User: The target is a pentatricopeptide repeat-containing protein from Pentapetalae. How does a binder cover a site that mixes hydrophobic patches with charged side chains, across both helices and loops? The starting point is a 94-residue minibinder.

Target: MAERFLRDMIERGIEPNVVTYNVFLDGICRRASLHPEDRFERTIRNADKVFDEMSSRGIEPDVTSFSIVLHVYSRAHKPELSLDKLKQMRDRGICPTVATYTSVVKCLCSCGRLEDAEELLAEMARTGLKKKLDEESITFGSEFQNYHLKPYRR

Starting binder: MDREFRENIEAFIKMIEGGNPSDAGLRDGLAEMTRNFTDEELREMIRELLELLFKTPDDPDDYGSNNPKVEMIMEALMLLAERLMKMRKERKEQ

Folding the sequences together gives this model.
């Protein structure tokens, strides 16, 4: 278990850090991927235990830590856990990536929570991911018009 | 929803499923196609793209990146959701 590896590291004079715990979280997530028909309840408990232990030892979770746990919750179809952890991530000033938001959006959709998904997508657009769309050179809509997609006239 | 609306949505989805349009072309084309959409039409298109997102496979072990198709769908969704919230805000202020 993770506790034995941590004890071994400490006995050898190696201090656990965020990378140490992210390796444990990654291993938990990969095991869940090998057994996709599981309900993930054990996986969630194991991921939560590791995440909570790193925090209790004063080791700050980073983008990777949150992304792994959010991925576990989202694949387990636990939208409340996903939204709560996403809020924790943002409250700590850690900016979620597009991949992190995608996982939560997929979770919300799988659970029939489309309005929550719409609100999350709008938050993404408002808080920074919109600005990457504004930076680029404009290969404007002339290419797109060649696809036989027309302006909807109504 | 009328037939022209459904045909446009289906063509857009097929373009995403079958190709790799440039990101800039996607944004401009989406804006032009949806220029006159109502709130209901925006929500229906968002719903269709969310279904496509759900059906699009990702790497369960890759938490830090998306495949290009997923990124394309997410960008379209963000643009539509922003439009929807902006339209709702403007209606509320009237």
């Amino acid at each position: 278990m993770a506790e034995r590896f941590l004890r071994d590291m400490i006995e050898r004079g190696i201090e656990p850090n965020v990378v140490t715990y992210n390796v444990f979280l990654d291993g938990i997530c990969r095991r869940a991927s090998l057994h996709p028909e599981d309900r993930f309840e054990r996986t969630i408990r194991n991921a939560d235990k590791v995440f909570d232990e790193m925090s209790s030892r004063g080791i700050e979770p980073d983008v990777t830590s949150f992304s792994i746990v959010l991925h576990v919750y989202s694949r387990a179809h636990k939208p409340e856990l996903s939204l709560d952890k996403l809020k924790q991530m943002r409250d700590r000033g850690i900016c979620p990536t597009v991949a992190t938001y995608t996982s939560v959006v997929k979770c919300l959709c799988s659970c029939g929570r489309l309005e929550d998904a719409e609100e999350l997508l709008a938050e993404m657009a408002r808080t920074g991911l919109k600005k990457k769309l504004d930076e680029e050179s404009i290969t404007f809509g002339s290419e797109f018009q060649n696809y036989h997609l027309k302006p909807y006239r109504r | 929803m009328d037939r022209e609306f459904r045909e446009n949505i289906e063509a857009f989805i097929k373009m995403i499923e079958g190709g790799n349009p440039s990101d800039a072309g996607l944004r401009d084309g989406l804006a032009e196609m949806t220029r006159n959409f109502t709130d209901e039409e925006l929500r229906e298109m968002i719903r269709e793209l969310l279904e496509l997102l759900f059906k699009t496979p990702d790497d369960p072990d890759d938490y830090g990146s998306n495949n290009p198709k997923v990124e394309m769908i997410m960008e379209a969704l963000m643009l539509l959701a922003e439009r929807l919230m902006k339209m709702r805000k403007e209606r509320k202020e009237q």

Advisor: It has to shield nonpolar surface while leaving charged groups either a partner or access to water. Every verdict on binding here comes from a predicted interface, and the structures too are computed, not measured. Each replacement is made in the incumbent, the best binder so far.

User: Evaluate p.Gly25Gln: better binder, worse binder, or equivalent?

Advisor: A better binder, by prediction. Gly25, in the binder's second helix, only grazes target Glu143 and Phe144. Glutamine rests against that phenylalanine, while binder Phe12 loses contact with it. The new side chain may fill empty space, and glutamine also suits a helix better than glycine does. This design becomes the incumbent.

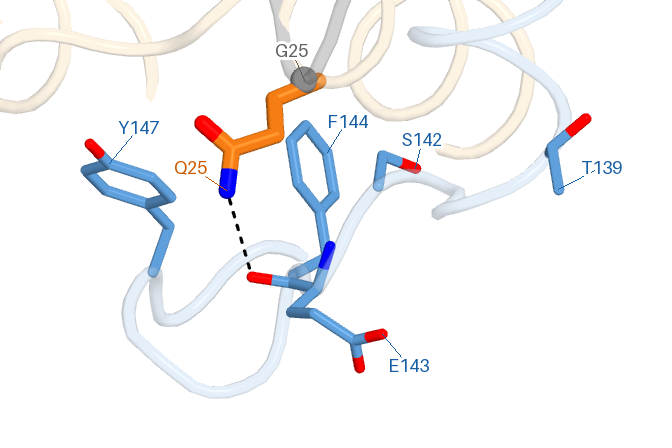
The p.Gly25Gln site, with the old residue gray, the new one orange, and target Thr139, Ser142, Glu143, Phe144 and Tyr147 blue. Here and below, any dashes link polar atoms that lie close in one sampled model; the text counts only contacts that most of the models share.

User: Tell me if p.Phe54Met compromises binding.

Advisor: It doesn't; it strengthens predicted binding. Both side chains reach from the binder's third helix to target Lys106, Cys109 and Ser110, so flexible methionine may simply fit better than a rigid ring. Elsewhere, binder Glu41 gains a salt bridge to target Arg154 and binder Glu82 settles against target Lys130, while binder Tyr63 leaves target Cys29. The incumbent now carries p.Gly25Gln/p.Phe54Met.

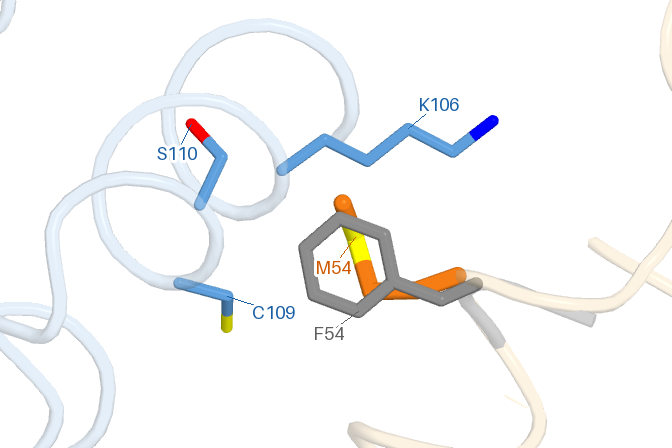
Replacement p.Phe54Met beside target Lys106, Cys109 and Ser110.

User: Evaluate the effect of p.Asp23Tyr on the binder's affinity for the target.

Advisor: No discernible effect on predicted affinity. In the second helix, tyrosine keeps aspartate's contact with target Lys131 and adds a hydrogen bond to its backbone. Binder Glu75 loses contact with target Lys130, perhaps offsetting that gain. The incumbent stays.

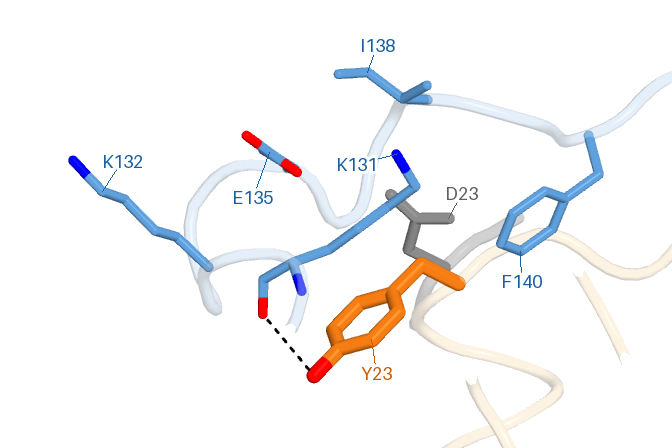
Replacement p.Asp23Tyr with target Lys131, Lys132, Glu135, Ile138 and Phe140.

User: I need a binder at least as good as the incumbent. Does p.Asp28Ile clear that bar?

Advisor: Yes, it is predicted to match the incumbent, though a tie is not carried forward. This second-helix replacement removes a negative charge near target Glu143 and adds nonpolar contact with target Ile138. Possibly cancelling that, binder Glu32, Glu41 and Met85 lose interactions with target Pro151, Arg154 and Ala122, respectively.

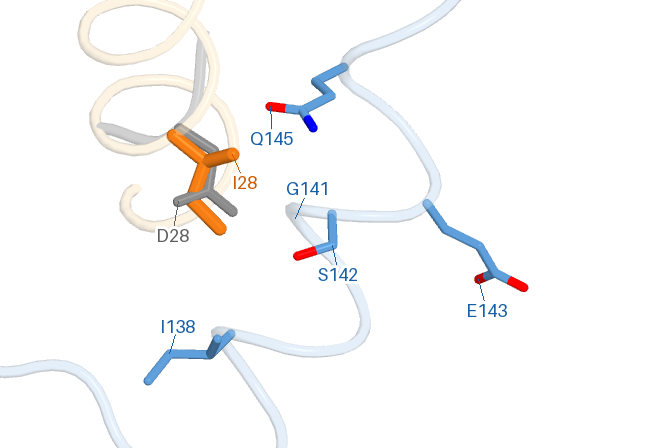
Replacement p.Asp28Ile with target Ile138, Gly141, Ser142, Glu143 and Gln145.

User: Is p.Glu82Ile a better binder, a worse one, or equivalent?

Advisor: A worse binder, as modelled. Glu82, in the binder's fourth helix, lies against target Ala125 and Lys130 and forms a salt bridge with the lysine. Isoleucine keeps only the alanine contact. Binder Asp23, Glu41 and Glu75 also lose interactions with target Lys131, Arg154 and Lys130, respectively. The charge pair may help hold this target loop in place, and glutamate is retained.

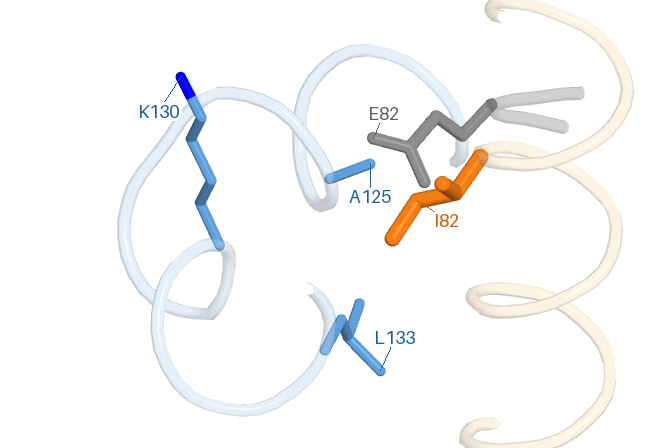
Replacement p.Glu82Ile beside target Ala125, Lys130 and Leu133.

User: Does p.Ser22Thr compromise binding?

Advisor: No, predicted binding is intact. Neither the incumbent's serine nor the threonine holds a lasting target contact from this binder loop, so the extra methyl group probably has little to affect. Serine stays.

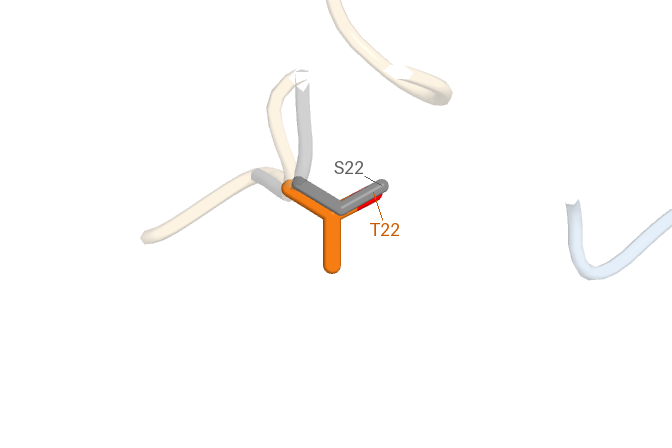
Replacement p.Ser22Thr, with no target residue near enough to draw.

User: What does p.Leu50Glu do to affinity?

Advisor: Computed affinity shows no clear change. Glutamate meets target Cys109 from the third helix just as leucine does, perhaps through its methylene groups, and binder Gln25 gains a hydrogen bond to target Glu143. The charge is tolerated, but the incumbent keeps leucine.

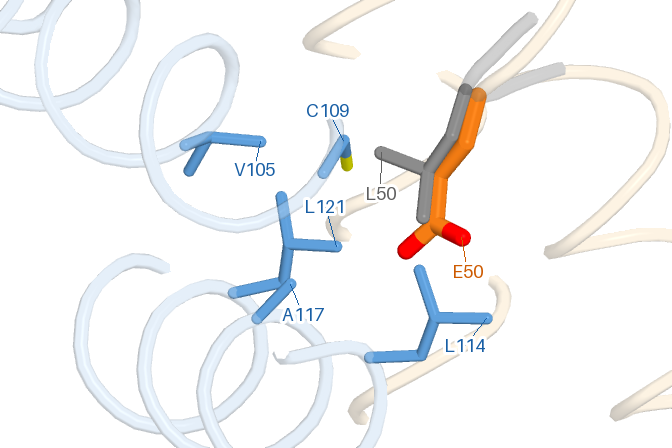
Replacement p.Leu50Glu with target Val105, Cys109, Leu114, Ala117 and Leu121.

User: Is the p.Gly64Leu design at least as good as the incumbent?

Advisor: Yes, the two are level in prediction. Glycine in this binder loop just brushes target Ala99. Leucine also reaches toward target Thr64, Ser67 and Thr97, but sits firmly against none of them, which may be why its bulk adds nothing. Glycine remains.

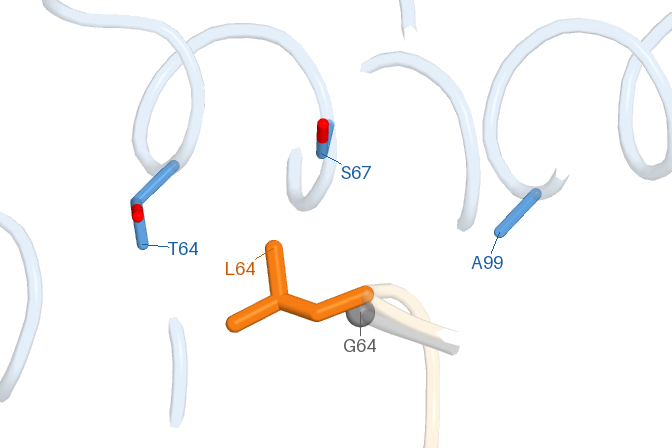
Replacement p.Gly64Leu near target Thr64, Ser67 and Ala99.

User: Evaluate p.Leu77Asn: better, worse, or equivalent?

Advisor: Equivalent, by prediction. Both residues contact target Leu121 from the fourth helix. A polar amide would ordinarily be a poorer partner for leucine, and the contacts don't explain why it escapes a penalty. The incumbent is unchanged.

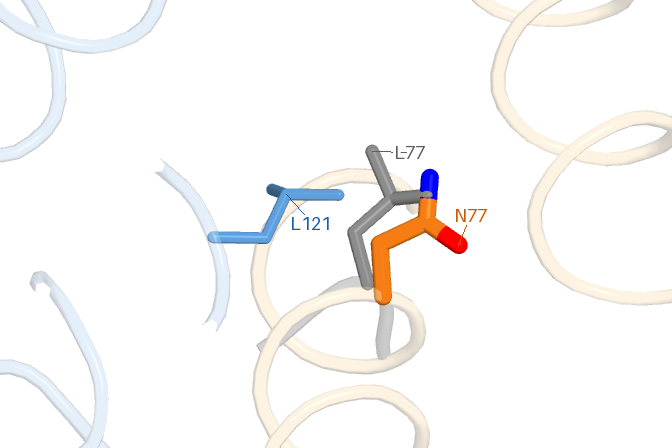
Replacement p.Leu77Asn beside target Leu121.

User: Tell me if p.Asn36Asp compromises binding.

Advisor: No, binding is expected to hold. Asn36, in a binder loop, hydrogen-bonds to the backbone of target Tyr152 and uses its own backbone to bond with target Arg154. Aspartate only skims target Tyr152 and Arg153, and binder Glu4 loses its hydrogen bond to the latter's backbone. These bonds appear dispensable, though asparagine stays.

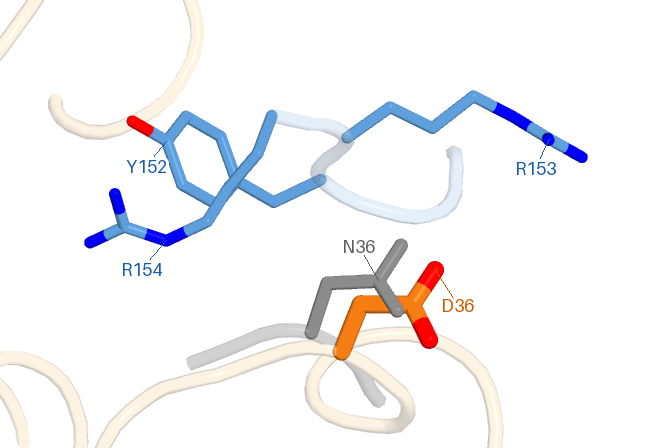
Replacement p.Asn36Asp with target Tyr152, Arg153 and Arg154.

User: Evaluate the effect of p.Glu4Phe on affinity.

Advisor: No discernible effect is predicted. Glu4, in the binder's first helix, leans on target Tyr152 and hydrogen-bonds to the backbone of target Arg153. Phenylalanine keeps only the tyrosine contact, and binder Phe12 parts from target Leu149. Pairing the rings brings no evident net advantage, so the incumbent stands.

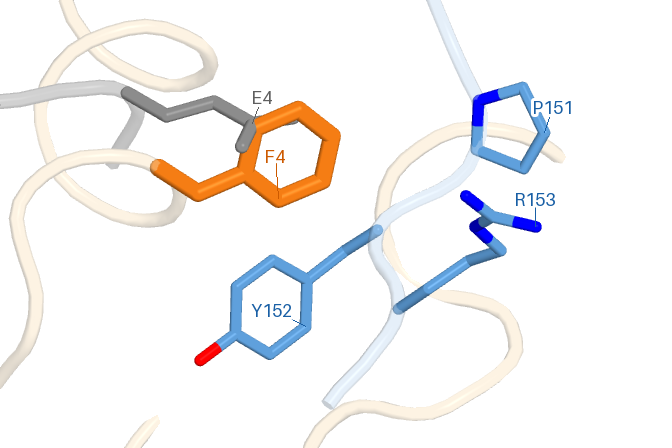
Replacement p.Glu4Phe with target Pro151, Tyr152 and Arg153.

User: With the incumbent as the bar, does p.Glu4Asp clear it?

Advisor: Yes, it matches it in predicted binding, without displacing it. The shorter acid hardly reaches target Tyr152 and loses the bond to target Arg153. The backbone hydrogen bond between binder Met33 and target Tyr152 also goes, suggesting that this part of the interface tolerates some loosening.

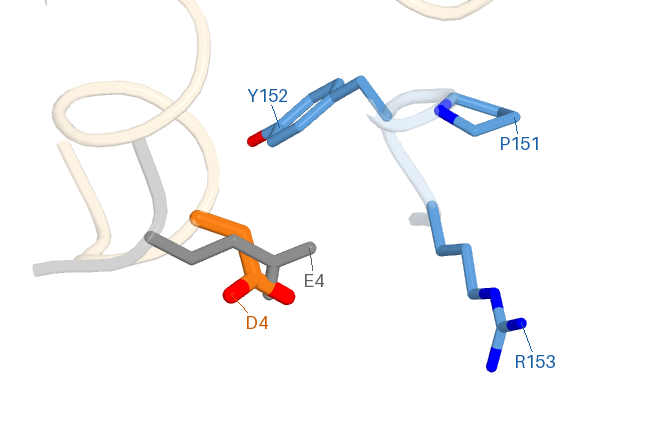
Replacement p.Glu4Asp near target Pro151, Tyr152 and Arg153.

User: Is p.Leu79Phe better, worse, or equivalent?

Advisor: Equivalent, as computed. Leucine in the fourth helix touches target Lys130, whereas phenylalanine finds no consistent partner. Elsewhere, binder Pro60 gains contact with target Ser33. The leucine contact seems not to be essential, but the replacement is not adopted.

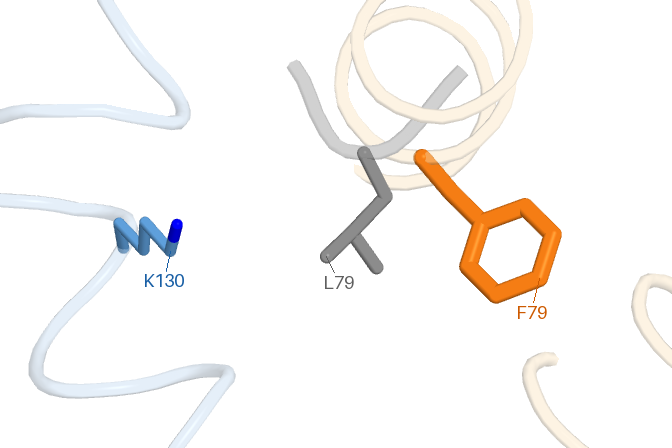
Replacement p.Leu79Phe near target Lys130.

User: Does p.Tyr63Ile compromise binding?

Advisor: No, modelled binding is preserved. Tyr63, in a binder loop, sits against target Asp26, Ile68 and His71 and hydrogen-bonds to the aspartate. Isoleucine gives up that aspartate, keeps the other partners, and adds target Cys29 and Ser67. The new packing may compensate for the lost bond. Tyrosine stays.

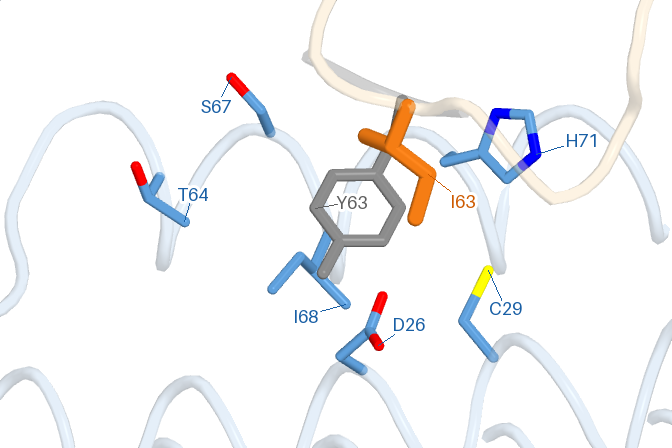
Replacement p.Tyr63Ile with target Asp26, Cys29, Thr64, Ser67, Ile68 and His71.

User: How does p.Met15Ile affect affinity?

Advisor: Predicted affinity is about the same. Methionine in the first helix meets target Tyr147 and Leu149, and isoleucine meets these plus target Phe144. Either nonpolar side chain appears adequate for this hydrophobic patch, and the incumbent keeps methionine.

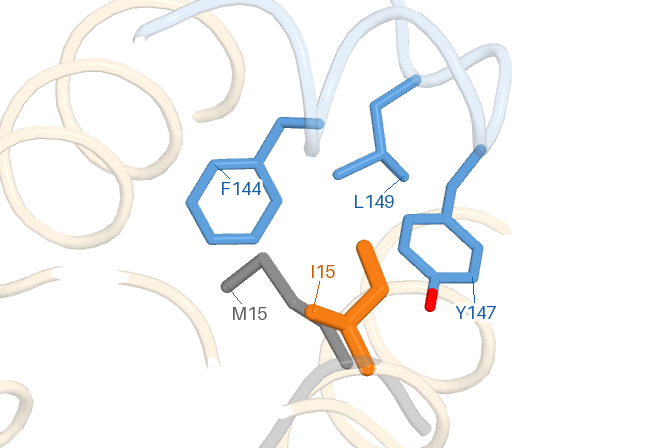
Replacement p.Met15Ile beside target Phe144, Tyr147 and Leu149.

User: I need to at least equal the incumbent. Does p.Glu4Lys manage that?

Advisor: Yes, the prediction is a tie. Lysine makes only glancing contact with target Tyr152 and Arg153, without glutamate's packing or hydrogen bond. Since a ring, a shorter acid and a reversed charge all fare alike, this binder side chain probably contributes little. Glutamate remains.

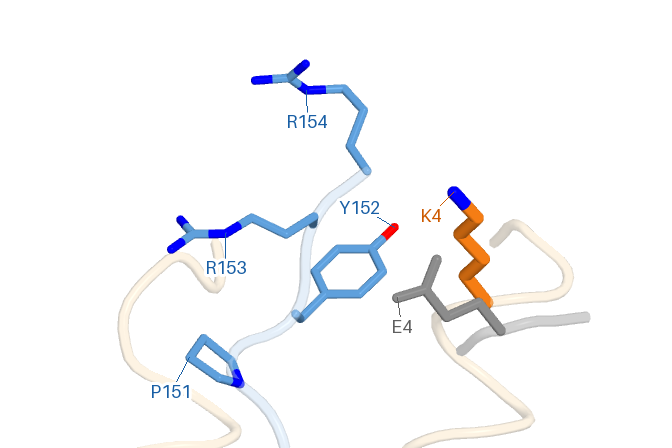
Replacement p.Glu4Lys with target Pro151, Tyr152, Arg153 and Arg154.

User: Evaluate p.Arg47Gln: better binder, worse binder, or equivalent?

Advisor: Equivalent in predicted binding. The incumbent's arginine, in the third helix, scarcely meets target Leu114, while glutamine nestles against it. The closer contact is apparently too minor to matter, and the incumbent holds.

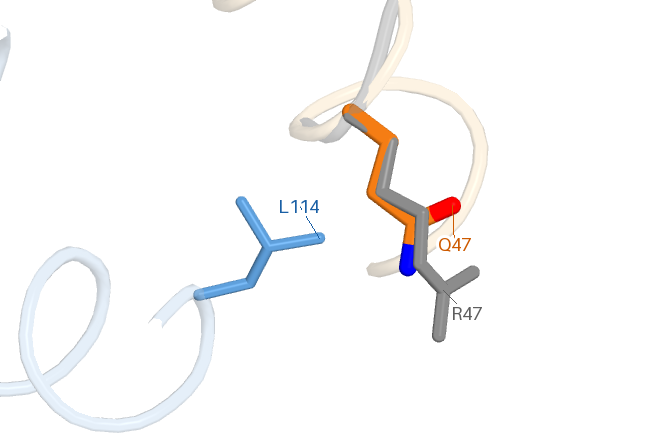
Replacement p.Arg47Gln beside target Leu114.

User: Which design is best overall, and what does this target want from a binder?

Advisor: The best is p.Gly25Gln/p.Phe54Met, predicted to bind far better than the start, with a confidently modelled interface.

Final binder: MDREFRENIEAFIKMIEGGNPSDAQLRDGLAEMTRNFTDEELREMIRELLELLMKTPDDPDDYGSNNPKVEMIMEALMLLAERLMKMRKERKEQ

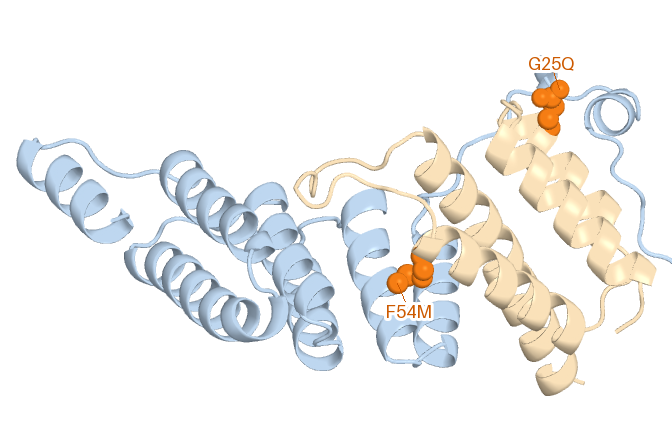
The whole final complex, with the target pale blue, the binder pale orange, and the side chains that differ from the start as orange spheres.

The predictions favor glutamine over glycine at binder position 25, where in the final complex it lies against target Glu143 and Tyr147. They favor methionine over phenylalanine at binder position 54, against target Lys106, Cys109 and Ser110. They also favor keeping binder Glu82 as an acidic partner for target Lys130.

Around these, the modelled interface has a nonpolar face, where binder Met74, Met78 and Ala81 together cover target Leu121, Met124 and Leu129. Binder Phe5 and Phe37 meet target Tyr152. Salt bridges join binder Asp58 to target Lys106, and binder Arg43 to target Glu115 and Glu118. None of these binder positions is varied, so their importance is inferred from structure alone.

There is more latitude elsewhere. Binder positions 15 and 63 accept isoleucine, 50 accepts glutamate, 77 accepts asparagine, and 4 takes very different side chains. Each is a single replacement, so the tolerance may not extend to combinations.

The predictions argue against trading the charge pair at binder position 82 for a hydrophobic side chain such as isoleucine. They also caution against assuming that one added contact or hydrogen bond improves a design, since a local gain can come with losses elsewhere in the interface.